# Shaping a minibinder for NADH-quinone oxidoreductase subunit C

The target was subunit C of NADH-quinone oxidoreductase from Bacillota, or possibly one domain of it.

Target sequence: MREYQISKAELKSRVRELIDGTARFIAATCLDLGDAFEVVYHFNDGNNEVVNLRMKVGKDEEVPSISSLVLSAALMENEMREFFGIKIVDIAIDFKNRMLLSEESPKTPLLKQQAES

The starting design was a helical minibinder of 81 residues.

Starting sequence: NNFHYFYFFQLLFGFLYGGADPSDLEKYLIEFRGYSPEQVKKIIKLFKKSPPELIKKNFKIFKEAMEKQEKEQEENEKKSQ

In silico complex, binder last:
């Protein structure tokens, strides 16, 4: 397994490098760290090794979607936005926070309550 | 080559429409999607309250988009030969 800590500014170029090679997208995950999100895009490199692109972003930061490069990622990007409220922009198939949860559902139900520091 | 999203929806529809035990869906969410067991308990409750027709409609939209992209790529490859 290979781990790469990246910035949001280099996300799309790093994804392009992976998919121009033999890598294929597996999944995306979001972890609420309290004052930030950690986002990981998981790829399989064609030799059954996982490659992780890991980034830490502020909760108010816009994050570019990778779905223009990897359409299947749009599903998980909608999911992360719906569950956590992460500001992923330019999602190729945008369900506007109604992919999995009804309008009556709590907004961002997996977002942690912010503790006073 | 996009089996991950297809498998998720199979588990979800089995749960929502088939009355299936949610254990396989919960295991998938924990092991492959990285949610905590406490998060998964919340997610399952929220899925029970979601209209299954909404999820089915959205899955169809996404599946059709994926199939269209694959067909266009196959056609472009044939024209390149």
């Amino acid at each position: 397994m290979r781990e790469y800590q990246i910035s949001k500014a280099e996300l799309k170029s790093r994804v392009r490098e992976l998919i121009d090679g033999t890598a294929r997208f597996i999944a995306a995950t979001c972890l609420d760290l309290g004052d930030a999100f950690e986002v990981v895009y998981h790829f399989n490199d064609g030799n059954n090794e996982v490659v992780n692109l890991r980034m830490k972003v502020g909760k108010d930061e816009e994050v570019p979607s990778i779905s223009s490069l990897v359409l299947s990622a749009a599903l998980m990007e909608n999911e992360m936005r719906e569950f956590f409220g992460i500001k992923i922009v330019d999602i190729a198939i945008d369900f506007k926070n109604r992919m999995l949860l009804s309008e009556e559902s709590p907004k961002t139900p997996l977002l942690k309550q912010q503790a006073e520091s | 080559n996009n089996f991950h999203y297809f498998y998720f929806f199979q588990l979800l529809f089995g749960f929502l429409y088939g009355g299936a035990d949610p254990s396989d869906l919960e295991k998938y969410l924990i092991e492959f999607r990285g949610y905590s067991p406490e998060q998964v308990k919340k997610i399952i409750k929220l899925f029970k309250k979601s209209p299954p027709e909404l999820i089915k409609k959205n899955f169809k939209i996404f599946k059709e988009a994926m199939e269209k992209q694959e067909k266009e790529q196959e056609e472009n490859e044939k024209k390149s030969q």

The site on the target comprised a strand (Ile26 to Thr29), a helical stretch (Leu71 to Phe84) and loop residues from Ile93 to Leu110. It was largely hydrophobic, with acidic Glu79 among the nonpolar side chains.

All structures and binding effects described here were computed, not measured. Each round applied a pair of substitutions to the binder, always starting from the best design so far.

## Round 1: Q39G + F47Y

Binder Gln39 lay against target Leu110, and binder Phe47 against target Phe83 and Leu100. Modeling suggested that, upon Q39G + F47Y, the binder lost affinity. Glycine only grazed Leu110, while tyrosine kept the old contacts and added target Leu101. Either the lost side chain or a hydroxyl in nonpolar surroundings could have been responsible.

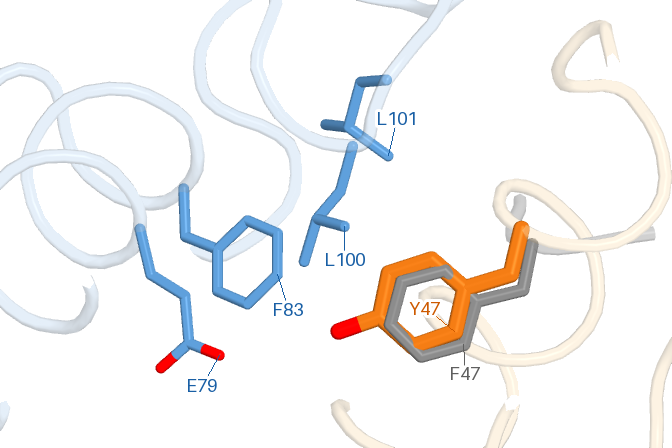
F47Y near target Glu79, Phe83, Leu100 and Leu101, with the old side chain gray, the new one orange and target residues blue. These views use one predicted model apiece and draw its polar contacts as dashes; the text follows the consensus of the predictions, so the two can differ.

## Round 2: F8L + R33W

Binder Phe8 touched target Leu100, while binder Arg33 rested on target Met76 and formed a salt bridge with Glu79. In the model, F8L + R33W appeared to impair binding. Leucine shifted to target Leu75, and tryptophan spread over Met76, Glu79, Phe83 and Leu100. The broader packing may not have repaid the loss of the charge pair.

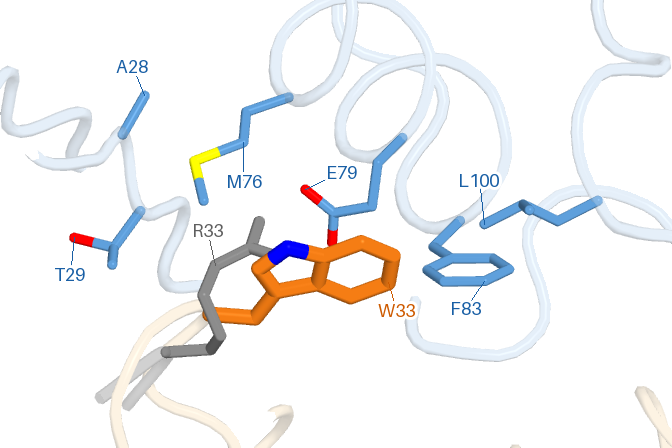
R33W near target Met76, Glu79, Phe83 and Leu100.

## Round 3: Q39L + L46R

Binder Gln39 met target Leu110, and binder Leu46 sat on target Leu101, Pro106 and Pro109. The predicted effect of Q39L + L46R was that binding became much weaker. Leu39 reached target Phe84, Leu110 and Leu111, but Arg46 kept only Leu101. A charged group was plausibly a poor partner for the proline rings, though its effect was not isolated.

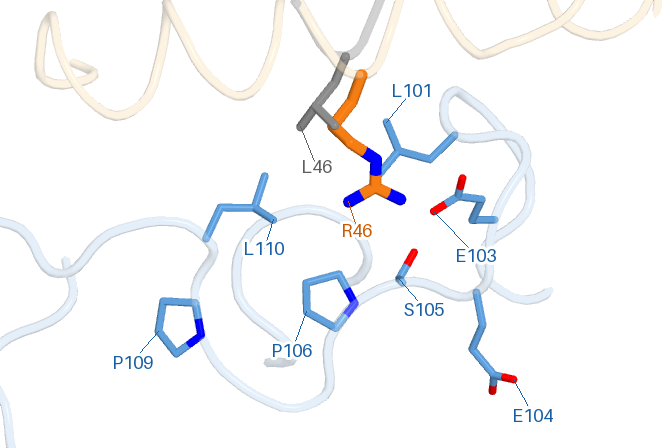
L46R near target Leu101, Pro106 and Pro109.

## Round 4: H4E + F8M

Binder His4 brushed target Ile26, and binder Phe8 leaned on target Leu100. The H4E + F8M variant was predicted to engage the target less strongly than the best design so far. Glu4 remained peripheral, and Met8 only skimmed target Glu79 and Leu100. As in round 2, the ring's packing on Leu100 was lost, a possible common cause.

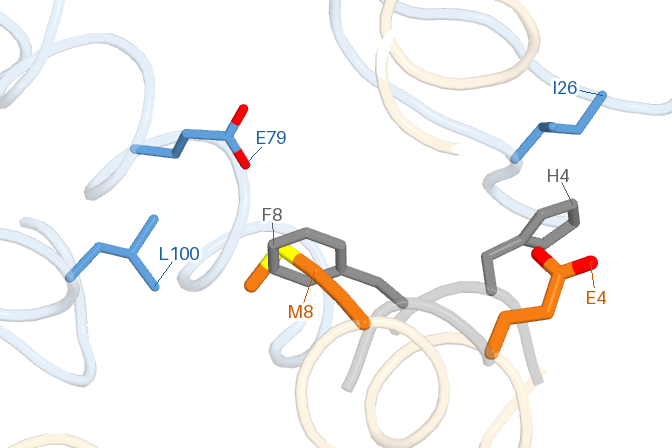
F8M and H4E near target Ile26, Glu79 and Leu100.

## Round 5: L46A + M66L

Binder Leu46 covered target Leu101 and the two prolines, and binder Met66 contacted target Leu71 and Ser72. As for L46A + M66L, it left predicted binding about the same and was not kept. Leu66 preserved methionine's contacts. Ala46 retained Pro106, and its backbone hydrogen-bonded to target Ser105, as did that of binder Lys49 to target Ser102. These bonds may have offset the reduced packing.

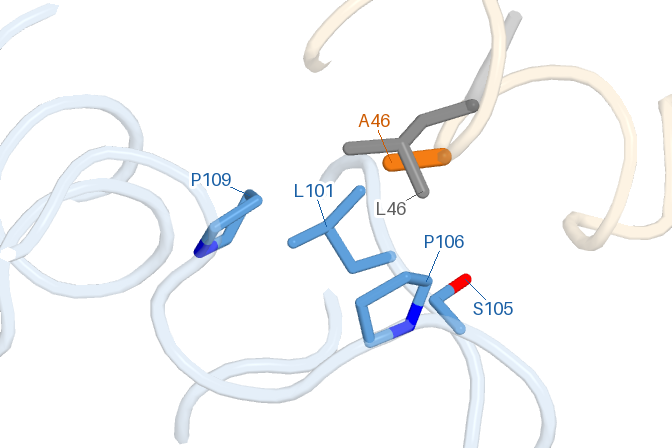
L46A near target Leu101, Ser105, Pro106 and Pro109.

## Round 6: L46A + F47Q

Binder Leu46 faced the target's proline-bearing loop, and binder Phe47 lay on target Phe83 and Leu100. Modeling suggested that, upon L46A + F47Q, affinity fell sharply. Ala46 touched both prolines, but Gln47 scarcely reached Leu100 and Leu101, and binder Phe8 lost Leu100. Since L46A had been tolerated in round 5, the likelier culprit was a polar amide in this hydrophobic patch.

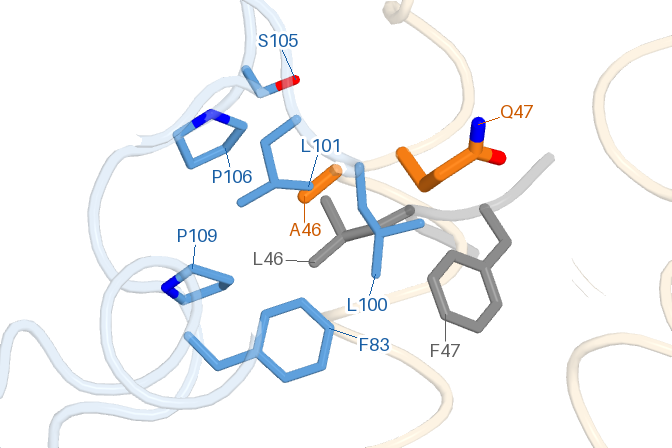
L46A and F47Q near target Phe83, Leu100, Pro106 and Pro109.

## Round 7: R33F + I55V

Binder Arg33 paired with target Glu79 beside Met76, and binder Ile55 lightly touched target Met99 and Leu100. R33F + I55V appeared to impair modeled binding. Valine made the same faint contacts as isoleucine. Phenylalanine packed against Met76 and Glu79 but offered no positive charge, again suggesting that the salt bridge mattered.

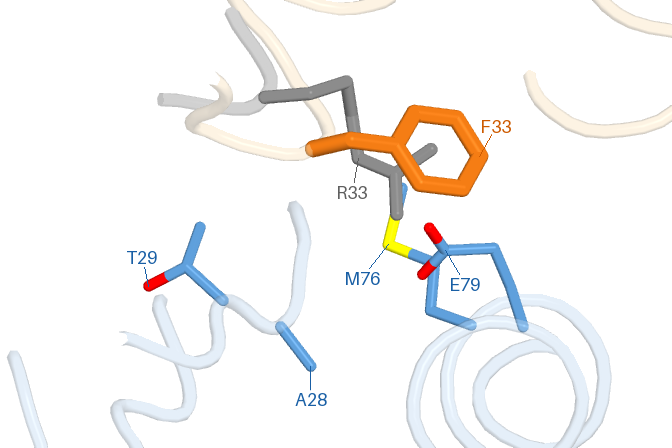
R33F near target Ala28, Thr29, Met76 and Glu79.

## Round 8: L12E + S50D

Binder Leu12 grazed target Leu100, whose backbone was hydrogen-bonded to binder Ser50. The likely effect of L12E + S50D was a steep drop in computed affinity. Neither new residue held a steady contact, and binder Phe8 and Pro51 lost their packing. Carboxylates are costly to strip of water, so either could have been unwelcome beside this leucine.

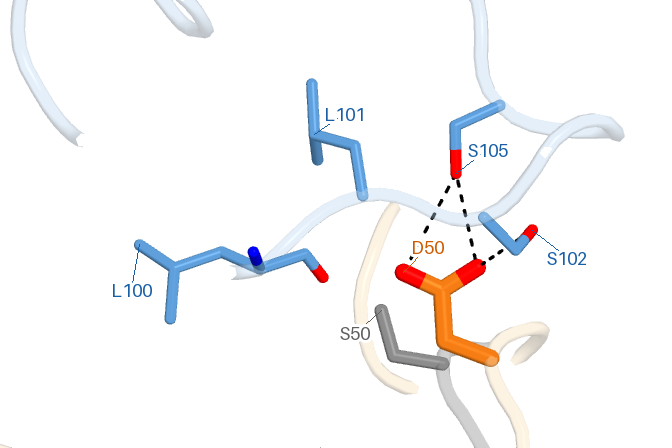
S50D near target Leu100, Leu101, Ser102 and Ser105.

## Round 9: L46I + K49R

Binder Leu46 contacted target Leu101, Pro106 and Pro109, while binder Lys49 just reached target Ser102. The L46I + K49R variant was predicted to bind about as strongly as the best design so far, and was set aside. Isoleucine kept Leu101 and Pro109, and arginine hydrogen-bonded to the backbone of target Glu104. Both substitutions conserved side-chain character, which probably explained the similar result.

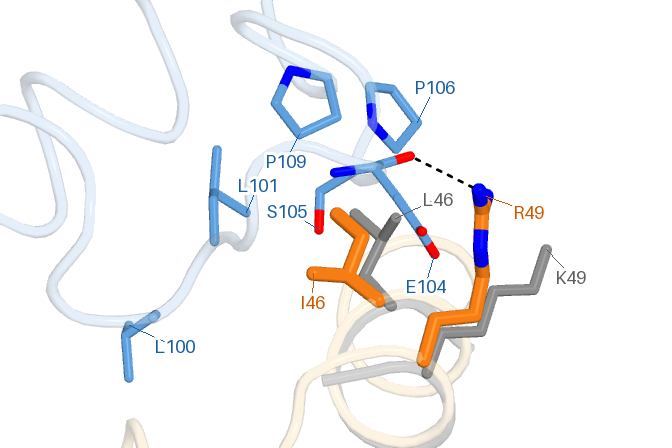
L46I and K49R near target Leu101, Glu104, Pro106 and Pro109.

## Round 10: S50V + Q69N

Binder Ser50 hydrogen-bonded to the backbone of target Leu100, and binder Gln69 rested on target Leu71. Turning to S50V + Q69N, it helped predicted binding and gave a new best design so far. Asn69 still met Leu71. Valine gave up the hydrogen bond for light contacts with target Leu100, Leu101, Ser102 and Ser105, and binder Leu54 replaced Pro51 against Ser102. These contacts did not clearly explain the gain.

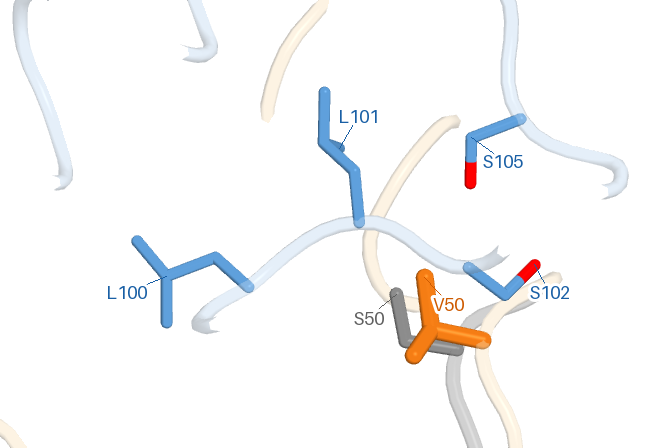
S50V near target Leu100, Leu101, Ser102 and Ser105.

## Round 11: Q10H + V50T

Binder Gln10 had no lasting target contact, and binder Val50 skimmed the target loop around Leu100. Modeling suggested that, upon Q10H + V50T, the binder roughly retained its affinity, and the variant was not adopted. His10 also stayed clear of the target. Threonine, shaped like valine but bearing a hydroxyl, restored the bond to the Leu100 backbone, perhaps only repaying the cost of shedding water.

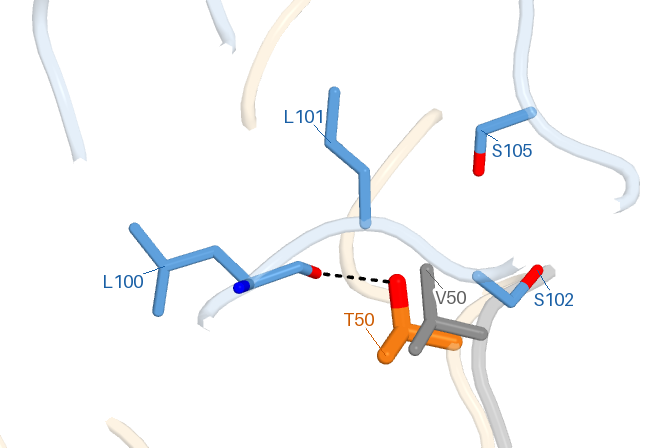
V50T near target Leu100, Leu101, Ser102 and Ser105.

## Round 12: L54N + F62Y

Binder Leu54 touched target Ser102, and binder Phe62 nestled against target Ser72, Leu75 and Ile93. In the model, L54N + F62Y appeared to impair binding. Asn54 fell out of contact, while tyrosine kept the ring's partners. The lost leucine packing or the added hydroxyl may have outweighed new hydrogen bonds from binder Asn1 and Tyr5.

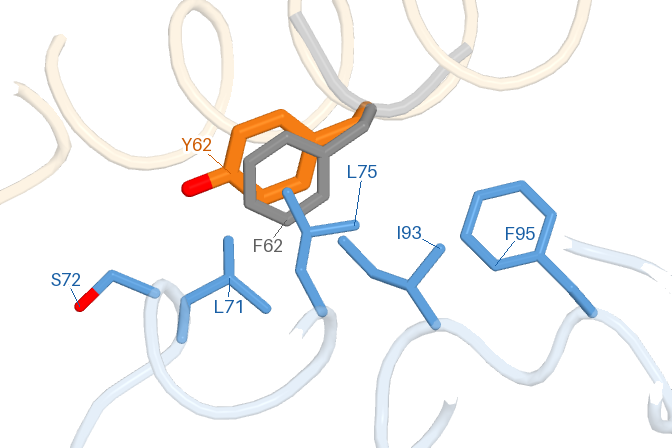
F62Y near target Ser72, Leu75, Ile93 and Phe95.

## Round 13: R33Y + F62V

Binder Arg33 engaged target Met76 and Glu79, and binder Phe62 lay against target Ser72, Leu75 and Ile93. The expected effect of R33Y + F62V was that binding became far weaker. The binder could not be placed reliably, so its new contacts were unknown. Removing a salt bridge and a large hydrophobic ring together may have cost it two anchors.

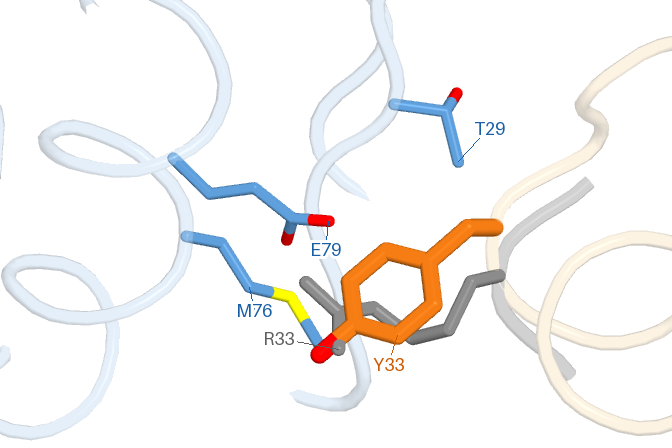
R33Y near target Thr29, Met76 and Glu79.

## Round 14: F47I + V50T

Binder Phe47 packed against target Phe83 and Leu100, and binder Val50 lightly met the target loop. The F47I + V50T variant was predicted to engage the target more strongly, and became the best design so far.

Ile47 only brushed Leu100 and Leu101, but Thr50 packed against Leu100 and hydrogen-bonded to the backbone of both Leu100 and Ser102. Binder Phe32 also settled onto target Ile26, Ala27 and Met76. Because V50T had brought no gain in round 11, the benefit probably depended on isoleucine, alone or with threonine. A smaller residue that remained nonpolar may have let its neighbors seat more closely.

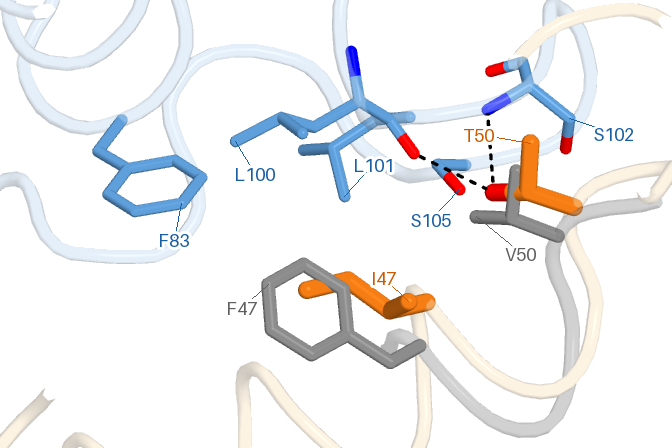
F47I and V50T near target Phe83, Leu100, Leu101 and Ser102.

## Round 15: N2L + F32Y

Binder Asn2 grazed target Ser72, and binder Phe32 lay across target Ile26, Ala27 and Met76. As for N2L + F32Y, it hurt predicted binding. Leu2 made no steady contact, Tyr32 merely skimmed Ala27, and binder Arg33 lost a hydrogen bond to the backbone of target Ala28. The hydroxyl may have pulled the ring off its nonpolar seat.

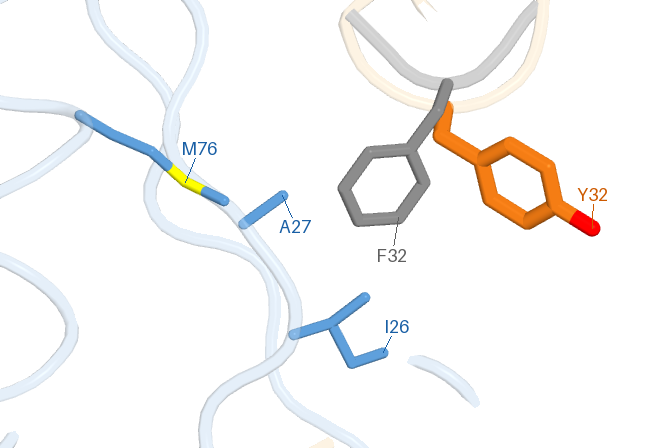
F32Y near target Ile26, Ala27 and Met76.

## Round 16: F9W + N76K

Binder Phe9 rested on target Leu75, while binder Asn76 had no stable target contact. Modeling suggested that, upon F9W + N76K, the binder lost affinity. Lys76 stayed off the interface. Tryptophan kept Leu75 and added target Leu100, but binder Ile55 lost Leu100 and binder Phe32 lost target Met76. The larger ring possibly disturbed the surrounding fit.

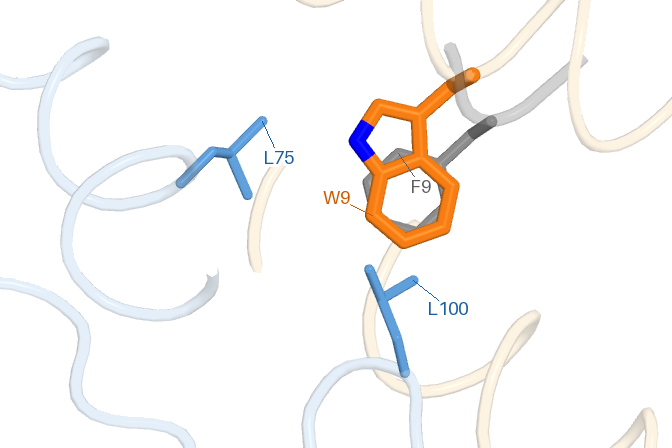
F9W near target Leu75 and Leu100.

## What the target wants from a binder

The best design overall came from round 14 and carried F47I + S50T + Q69N relative to the start. Its predicted binding was far better than that of the starting design, and its interface was modeled with confidence.

Final sequence: NNFHYFYFFQLLFGFLYGGADPSDLEKYLIEFRGYSPEQVKKIIKLIKKTPPELIKKNFKIFKEAMEKNEKEQEENEKKSQ

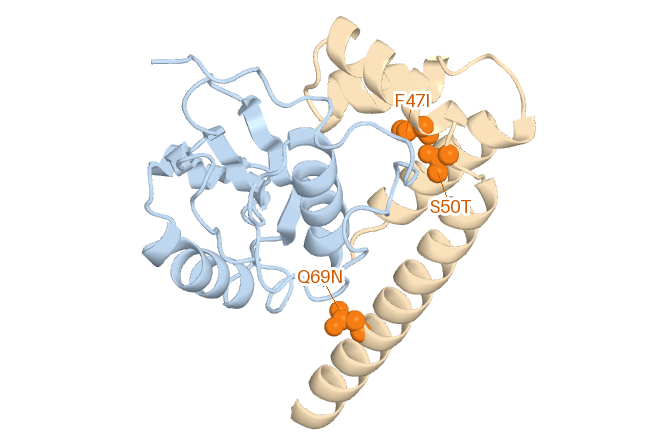
The final complex, with the target pale blue, the binder pale orange and side chains that differ from the start as orange spheres.

Because substitutions came in pairs, the preferences at single positions remained inferences. The predictions favored a broad hydrophobic face, with binder Phe8 on target Leu100, Phe9 on target Leu75, Phe32 on target Ile26, Ala27 and Met76, and Phe62 on target Leu75, Ile93 and Phe95. Binder position 47 did best with isoleucine, accompanied by threonine at 50 to bond with the target's loop backbone. Position 46 accepted leucine, isoleucine or alanine beside the target's prolines, and position 66 methionine or leucine.

Among polar contacts, the predictions favored binder Arg33 paired with target Glu79. Binder Tyr35 also hydrogen-bonded to Glu79 and, with Ile43, covered target Phe83 and Leu110, while binder Asn58 bonded to the backbone of target Arg98 and Met99. Binder positions 35, 43 and 58 were never varied.

The predictions argued against aromatic replacements for binder Arg33, arginine at 46, glutamine at 47 and acidic residues at 12 and 50. They also disfavored smaller side chains at 8 and 62, tryptophan at 9, and tyrosine in place of phenylalanine at 32, 47 or 62.